The target is an HPt domain-containing protein from a Candidatus Competibacteraceae bacterium.

Target sequence: MIPKDTRHQLVRLLNSAARQLRAARETAEQAHQVMGHSQFYGMDGINTAAELEDAINSLLDQIQVCTSAATLTAERLEYVVPRDSSKQQ

Starting antibody Fv, with the heavy chain (HC) and light chain (LC) each numbered sequentially: VH: EVQLLESGPELVRLGASVKVSCKASGYTFTYGNMYWVKQSHGKSLEWIGYIQPQSGGTSYNQKFKGKATLTVDKSSSTAFMHLNSLTSEDSAVYYCARRIYDYSTGEYYYYWGQGTSVTVSS VL: DIVMTQAAPSVPVTPGESVSISCRSSKSLVNTKGNTYLYWFLQRPGQSPQLLIYRLSNRASGVPDRFSGSGSGTAFTLRISKVEAEDVGVYYCMQDFQYPYTFGGGTKLDVK

A model of the two together, with the target as the first chain:
Amino acid sequence: MIPKDTRHQLVRLLNSAARQLRAARETAEQAHQVMGHSQFYGMDGINTAAELEDAINSLLDQIQVCTSAATLTAERLEYVVPRDSSKQQ
Amino acid sequence: EVQLLESGPELVRLGASVKVSCKASGYTFTYGNMYWVKQSHGKSLEWIGYIQPQSGGTSYNQKFKGKATLTVDKSSSTAFMHLNSLTSEDSAVYYCARRIYDYSTGEYYYYWGQGTSVTVSS
Amino acid sequence: DIVMTQAAPSVPVTPGESVSISCRSSKSLVNTKGNTYLYWFLQRPGQSPQLLIYRLSNRASGVPDRFSGSGSGTAFTLRISKVEAEDVGVYYCMQDFQYPYTFGGGTKLDVK
């Protein structure tokens, strides 16, 4: 049983983390768009098209997994305790 | 399980347009790229390009720029390929495909749609 | 564009025998770390392609160990030992070293 003030603080912090992760995802999406406009990856032998594509897509995937974890945990904390219910009455 | 279900066969006239759909299920639609591949009768496979459903990022084989346009509808988990100004050379089977790289194992997975036959008639 | 060439359009084989399918690229597919960006796909009659080998020599999940890939930076071989009737189809090599991704012309395995 988590005290009400602690639960609200955890929910706020998890939602804040989720917002920051969504911002990072947008930056990674921009990187993916830049990657798609190049037609000459691999010409120097350092970065191949597949290597960069896989790395950036893996980054996008991992950010989404972390965002979901933060969001779902915050939602679980909210659904355990009524928010505006008759409990306050 | 990942599944890619493409729209049914199309018989279209010279100069017309066609839109092929690819509905994804069994994974988060926005992860990774959706590829499109052409297979002409009696010819090999040709990579058309991809779209990343989350970023909207695309890459096209220069051969297909102006011919093909790739879009997605995230709400229906569906990718689309639009082909314009059809000629007999556009008659082919068109596949959607998805590559997944598992960073933890180093393994690759490829999933392909069943293919959509497009026949351009005179 | 990197041209992928499979010189043999078909190869006949008797079940139980071994066969090799060749592919060449117009440019080295090896990056500075020694990884080779060469793939093999099988398309059985009436089916979509399926991945057999990724990054030169790694078998995809569920692919039997009778399939093996090898090669250099520009010359590649898919070996199938103890060929089975289900191995009938067209085998394609593919590169994703650079855009556009390109495929070989295919080699049909004619299982007698």
């Amino acid at each position: 049983m988590i005290p009400k003030d602690t639960r609200h603080q955890l929910v706020r912090l998890l939602n804040s983390a989720a917002r920051q992760l969504r911002a990072a995802r947008e930056t990674a999406e921009q990187a993916h768009q830049v990657m798609g406009h190049s037609q000459f990856y691999g010409m120097d032998g350092i970065n191949t098209a597949a290597e960069l594509e896989d790395a950036i897509n893996s980054l996008l995937d991992q950010i989404q997994v972390c965002t979901s974890a933060a969001t779902l945990t915050a939602e679980r904390l909210e659904y355990v305790v009524p928010r505006d219910s008759s409990k306050q009455q | 399980e990942v599944q890619l279900l493409e729209s049914g066969p199309e018989l279209v006239r010279l100069g017309a347009s066609v839109k092929v759909s690819c509905k994804a299920s069994g994974y988060t639609f926005t992860y990774g790229n959706m590829y499109w591949v052409k297979q002409s009768h009696g010819k090999s496979l040709e990579w058309i390009g991809y779209i990343q459903p989350q970023s909207g990022g695309t890459s096209y084989n220069q051969k297909f720029k102006g011919k093909a346009t790739l879009t997605v509808d995230k709400s229906s988990s569906t990718a689309f390929m639009h082909l314009n100004s059809l000629t007999s050379e556009d008659s082919a089977v068109y596949y959607c495909a998805r590559r997944i790289y598992d960073y933890s194992t180093g393994e690759y997975y490829y999933y392909w749609g069943q293919g959509t036959s497009v026949t351009v008639s005179s | 564009d990197i041209v992928m060439t499979q010189a043999a359009p078909s190869v006949p084989v008797t079940p139980g025998e071994s066969v090799s399918i060749s592919c060449r690229s117009s440019k080295s597919l090896v990056n500075t770390k020694g990884n080779t960006y060469l793939y093999w796909f099988l398309q059985r009659p009436g089916q979509s392609p399926q991945l057999l080998i990724y990054r030169l020599s790694n078998r995809a999940s569920g692919v039997p160990d009778r399939f093996s890939g090898s090669g250099s930076g520009t010359a590649f071989t898919l070996r199938i030992s103890k060929v089975e009737a289900e191995d009938v189809g067209v085998y394609y090599c593919m590169q994703d070293f650079q855009y556009p991704y390109t495929f070989g012309g295919g080699t049909k395995l004619d299982v007698k």

Every structure and outcome here is a computed prediction, not a laboratory measurement.

## Trial 1: HC Tyr103 and LC Asn31

The starting design, our first incumbent, has no reliable pose, so no contacts can be assigned. What happens with tryptophan in place of HC Tyr103 and serine in place of LC Asn31?

The pair is predicted to impair binding. The pose remains uncertain, leaving no contacts to explain why.

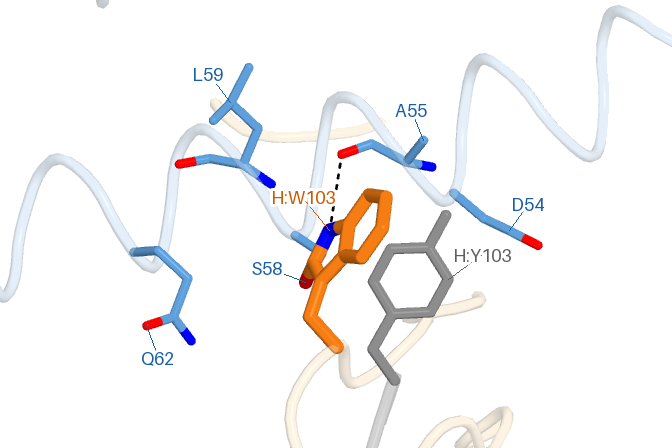
Tryptophan (orange) in place of HC Tyr103 (gray), with target residues including Asp54, Ala55 and Ser58 in blue. Each close-up shows one of several predicted models, with close polar atoms joined by dashes; only those that persist from model to model count as bonds in the text.

## Trial 2: HC Tyr31

What about phenylalanine in place of HC Tyr31, a CDR-H1 residue with no assignable contacts?

Predicted binding is greatly improved, and this design becomes the incumbent. A credible pose emerges, with the ring against the target's Asp61, Gln64 and Val65. This helical patch may welcome a ring but have no good place for tyrosine's hydroxyl.

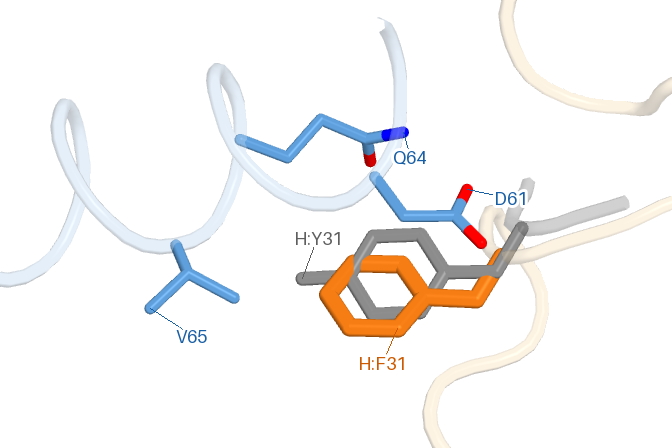
Phenylalanine in place of HC Tyr31, with target Asp61, Gln64 and Val65.

## Trial 3: HC Phe31

How does glycine fare in place of HC Phe31, which rests on that patch?

It scores below the incumbent. Glycine only grazes the target's Asp61, and although new contacts form elsewhere, HC Thr30 and Gly32 lose their hydrogen bonds to target Gln64 and Asp61. The ring probably both supplies packing and positions its loop.

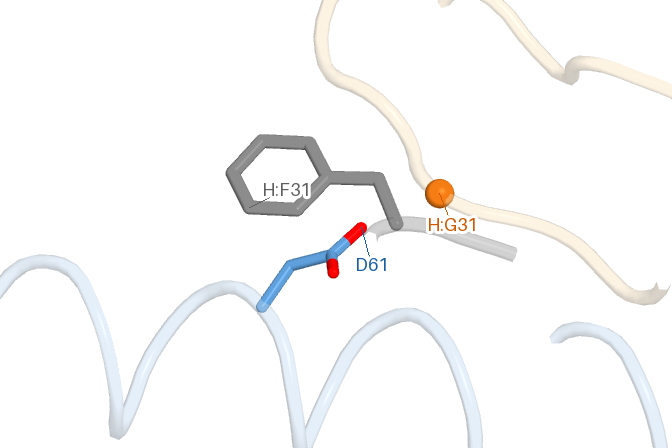
Glycine in place of HC Phe31, with target Asp61 and the old binder laid onto the new pose.

## Trial 4: LC Asn31

In CDR-L1, Asn31 hydrogen-bonds to the target's Glu51. Can leucine take its place?

The substitution is predicted to be very harmful, and the pose becomes unreliable. Leucine is similar in size but cannot donate a hydrogen bond, which likely leaves the carboxylate facing a greasy neighbor.

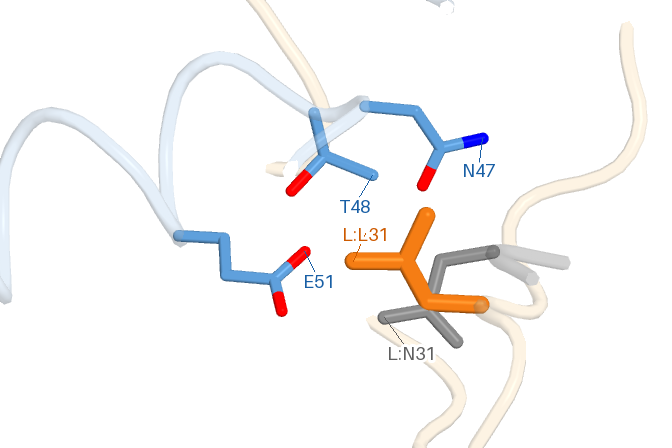
Leucine in place of LC Asn31, laid onto the earlier pose, with target Asn47, Thr48 and Glu51.

## Trial 5: HC Gln52

What does arginine do in place of HC Gln52, which lies against the target's His32 and Leu60 from CDR-H2?

Predicted binding is essentially unchanged, so glutamine stays. Arginine keeps that packing and forms salt bridges with target Glu29 and Asp61, but HC Thr30, Gln54 and Ser55 each give up some contact. The gains and losses may cancel.

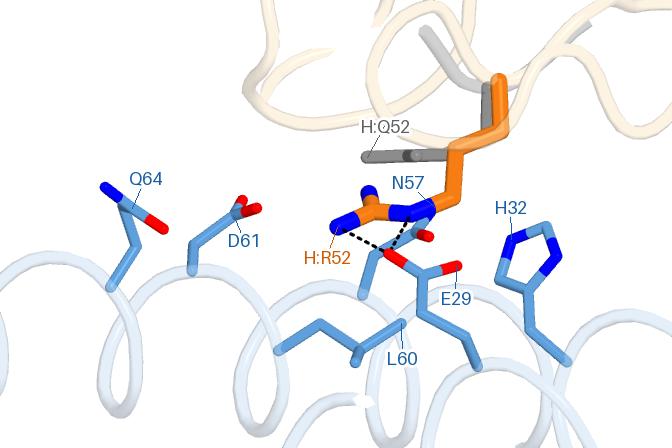
Arginine in place of HC Gln52, with target residues including Glu29, His32, Leu60 and Asp61.

## Trial 6: HC Phe31 and Ser55

HC Phe31 covers the target's Asp61, Gln64 and Val65, while HC Ser55 touches target Glu29 and hydrogen-bonds to His32 and, through backbone, Gln33. What follows from tyrosine in place of Phe31 and threonine in place of Ser55?

Together they are expected to hurt badly, and no dependable pose remains. Tyrosine restores the starting residue, which could suffice to explain this, so we learn little about threonine.

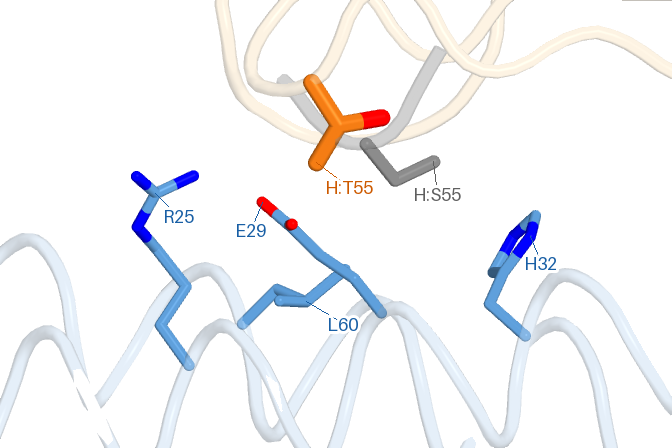
Threonine in place of HC Ser55, with target Arg25, Glu29, His32 and Leu60.

## Trial 7: HC Ser59 and LC Asn31

HC Ser59 hydrogen-bonds to the backbone of the target's Gly36, and LC Asn31 to its Glu51. How about methionine in place of Ser59 and aspartate in place of Asn31?

This variant scores far below the incumbent and has no settled pose. Methionine lacks serine's hydroxyl, and aspartate could repel the glutamate, but their effects cannot be separated.

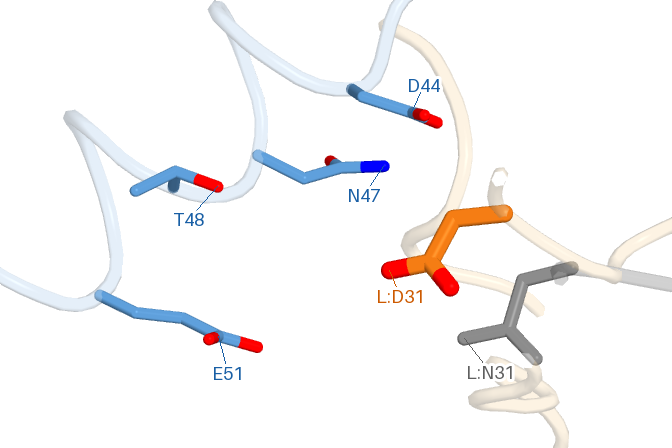
Aspartate in place of LC Asn31, with target Asp44, Asn47, Thr48 and Glu51.

## Trial 8: HC Ser55

HC Ser55 sits by the target's Glu29, with hydrogen bonds to His32 and Gln33. Does phenylalanine suit its place?

It is predicted to improve binding and is carried forward. The ring lies across all three target residues, and HC Tyr103 gains a bond to the backbone of target Asp54. Broader packing apparently outweighs losing serine's bonds and a backbone bond between HC Thr30 and target Gln64.

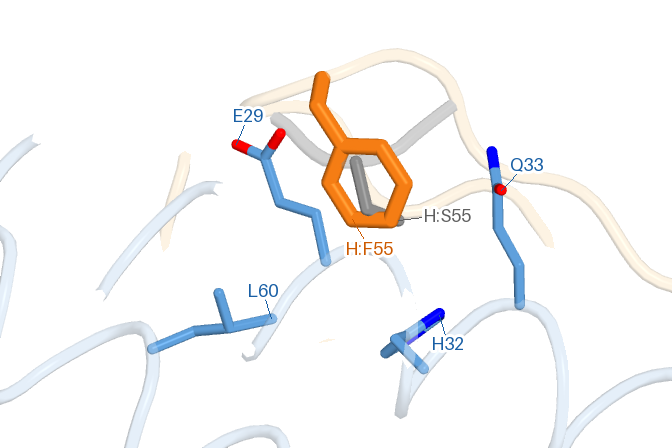
Phenylalanine in place of HC Ser55, with target Glu29, His32, Gln33 and Leu60.

## Trial 9: LC Tyr37

LC Tyr37, in CDR-L1, contacts the target's Thr48, Ala50 and Glu51, hydrogen-bonding to the last. What if threonine stands in its place?

The substitution is predicted to be harmless but no better, so tyrosine remains. Threonine reaches only Thr48. In possible compensation, LC Arg55 moves its salt bridge from target Asp54 to Glu51, and HC Tyr50 and Tyr101 gain packing.

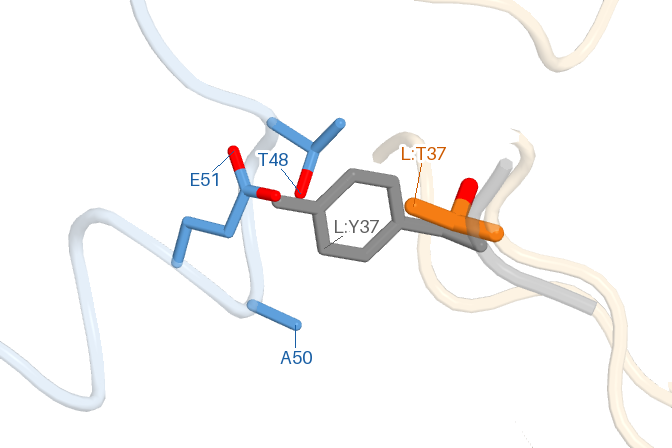
Threonine in place of LC Tyr37, with target Thr48, Ala50 and Glu51.

## Trial 10: HC Gly32

HC Gly32 makes a backbone hydrogen bond to the target's Asp61. How does tyrosine do in its place?

Predicted binding is sharply reduced, and confidence in the pose disappears. CDR-H1 probably runs too close to the helix for a large ring, or needs a backbone shape that favors glycine.

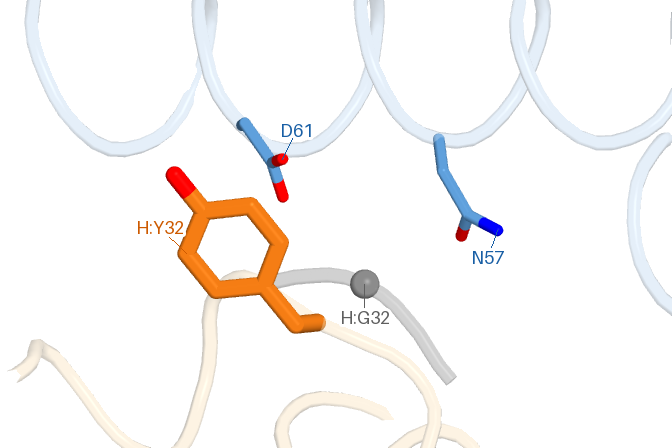
Tyrosine in place of HC Gly32, laid onto the earlier pose, with target Asn57 and Asp61.

## Trial 11: HC Tyr35

HC Tyr35 both leans on and hydrogen-bonds to the target's Glu53. Would leucine serve in its place?

Leucine is predicted to impair binding severely, leaving the pose unresolved. Shorter and without a hydroxyl, it likely deprives the glutamate of a polar partner.

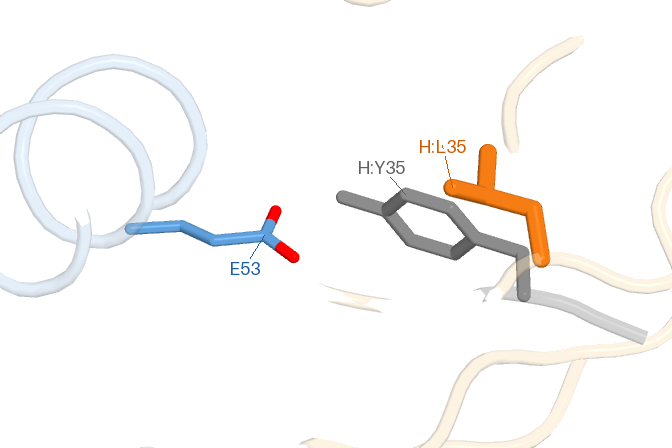
Leucine in place of HC Tyr35, with target Glu53.

## Trial 12: LC Tyr99

From CDR-L3, Tyr99 touches the target's Met35, Tyr41 and Ala49 and hydrogen-bonds to Glu53. What comes of leucine in its place?

The design falls far below the incumbent, with no trustworthy pose. Leucine might suit the nonpolar neighbors, but it probably cannot replace the ring's reach or the bond to Glu53.

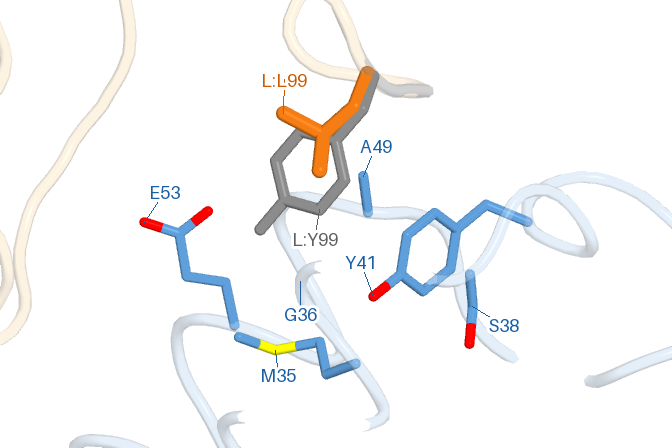
Leucine in place of LC Tyr99, laid onto the earlier pose, with target residues including Met35, Tyr41, Ala49 and Glu53.

## Trial 13: HC Asn33

HC Asn33 hydrogen-bonds to the target's His32, Glu53 and Asn57. And leucine in place of this CDR-H1 residue?

It is expected to hurt greatly, and the pose is no longer credible. An amide can both donate and accept hydrogen bonds, which this polar site seems to require.

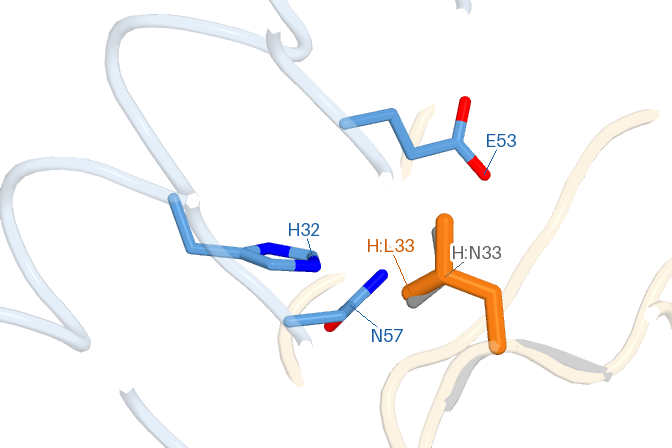
Leucine in place of HC Asn33, laid onto the earlier pose, with target His32, Glu53 and Asn57.

## Trial 14: HC Tyr101

HC Tyr101, in CDR-H3, just brushes the target's Asp54. What changes with phenylalanine in its place?

Predicted binding stays about level, and the incumbent is kept. Phenylalanine makes the same glancing contact, suggesting that the hydroxyl contributes little.

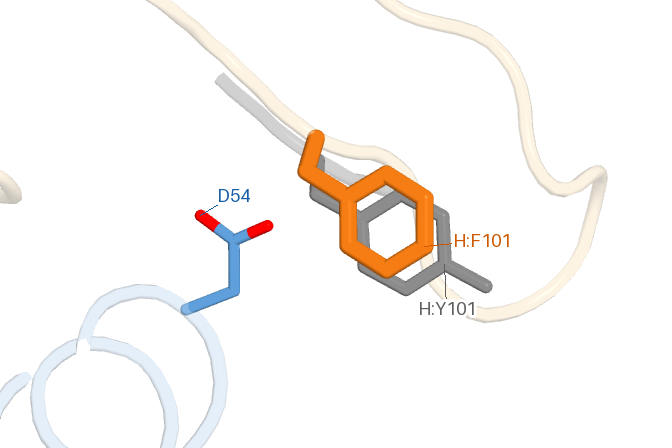
Phenylalanine in place of HC Tyr101, with target Asp54.

## Trial 15: HC Gln52 and LC Tyr37

HC Gln52 rests on the target's His32 and Leu60, while LC Tyr37 covers Thr48, Ala50 and Glu51 and bonds to that glutamate. What results from arginine in place of Gln52 and phenylalanine in place of Tyr37?

The pair is predicted to be helpful and is kept. Both positions retain their packing. Arginine adds a hydrogen bond to target Asn57 and a salt bridge to Asp61, while phenylalanine gives up the bond to Glu51. Elsewhere, HC tyrosines gain packing on target Glu53 and Asp54, and HC Arg99 and LC Arg55 each lose a salt bridge. Arginine alone made no difference in an earlier background and this phenylalanine was never tried alone, so neither can take the credit.

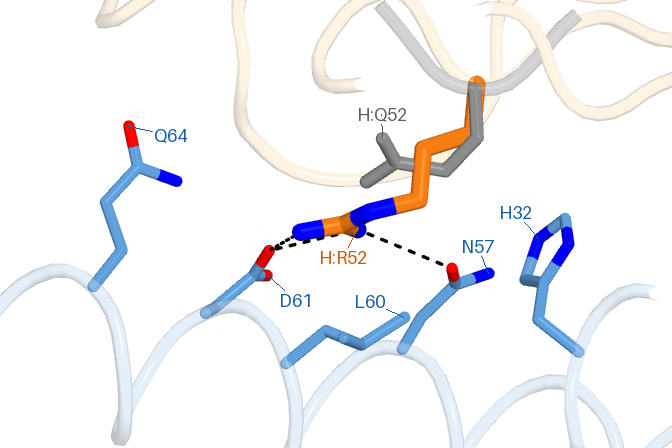
Arginine in place of HC Gln52, with target His32, Asn57, Leu60, Asp61 and Gln64.

## What the predictions favor

The best design carries HC Phe31, Arg52 and Phe55 and LC Phe37. It scores far above the start, with a moderately confident predicted interface.

Final sequence: VH: EVQLLESGPELVRLGASVKVSCKASGYTFTFGNMYWVKQSHGKSLEWIGYIRPQFGGTSYNQKFKGKATLTVDKSSSTAFMHLNSLTSEDSAVYYCARRIYDYSTGEYYYYWGQGTSVTVSS VL: DIVMTQAAPSVPVTPGESVSISCRSSKSLVNTKGNTFLYWFLQRPGQSPQLLIYRLSNRASGVPDRFSGSGSGTAFTLRISKVEAEDVGVYYCMQDFQYPYTFGGGTKLDVK

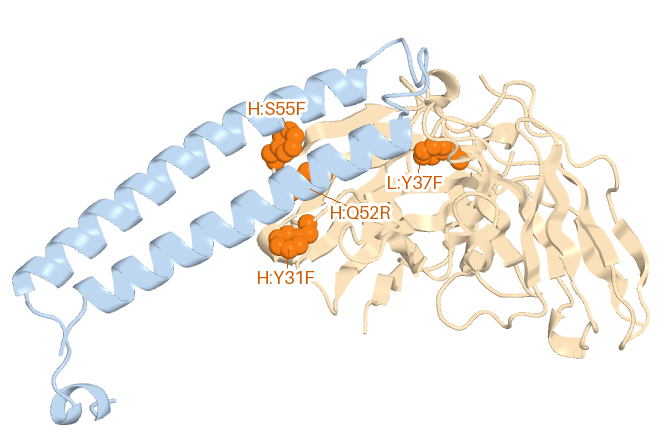
The final complex, with the target pale blue, the binder pale orange and the changed side chains as orange spheres.

The predictions favor phenylalanine on two helical patches: HC 31 against the target's Asp61, Gln64 and Val65, and HC 55 against its Glu29, His32 and Gln33. Between these, target Glu53 wants hydrogen-bond partners, namely HC Asn33, HC Tyr35 and LC Tyr99, while target Glu51 favors the amide of LC Asn31. Arginine at HC 52 fits beside target Asp61, though its own benefit is unproven. LC 37 and HC 101 appear to manage without tyrosine's hydroxyl.

The changes to avoid are tyrosine or glycine at HC 31, a bulky ring at HC 32, and leucine in place of those polar partners of the target's Glu51 and Glu53.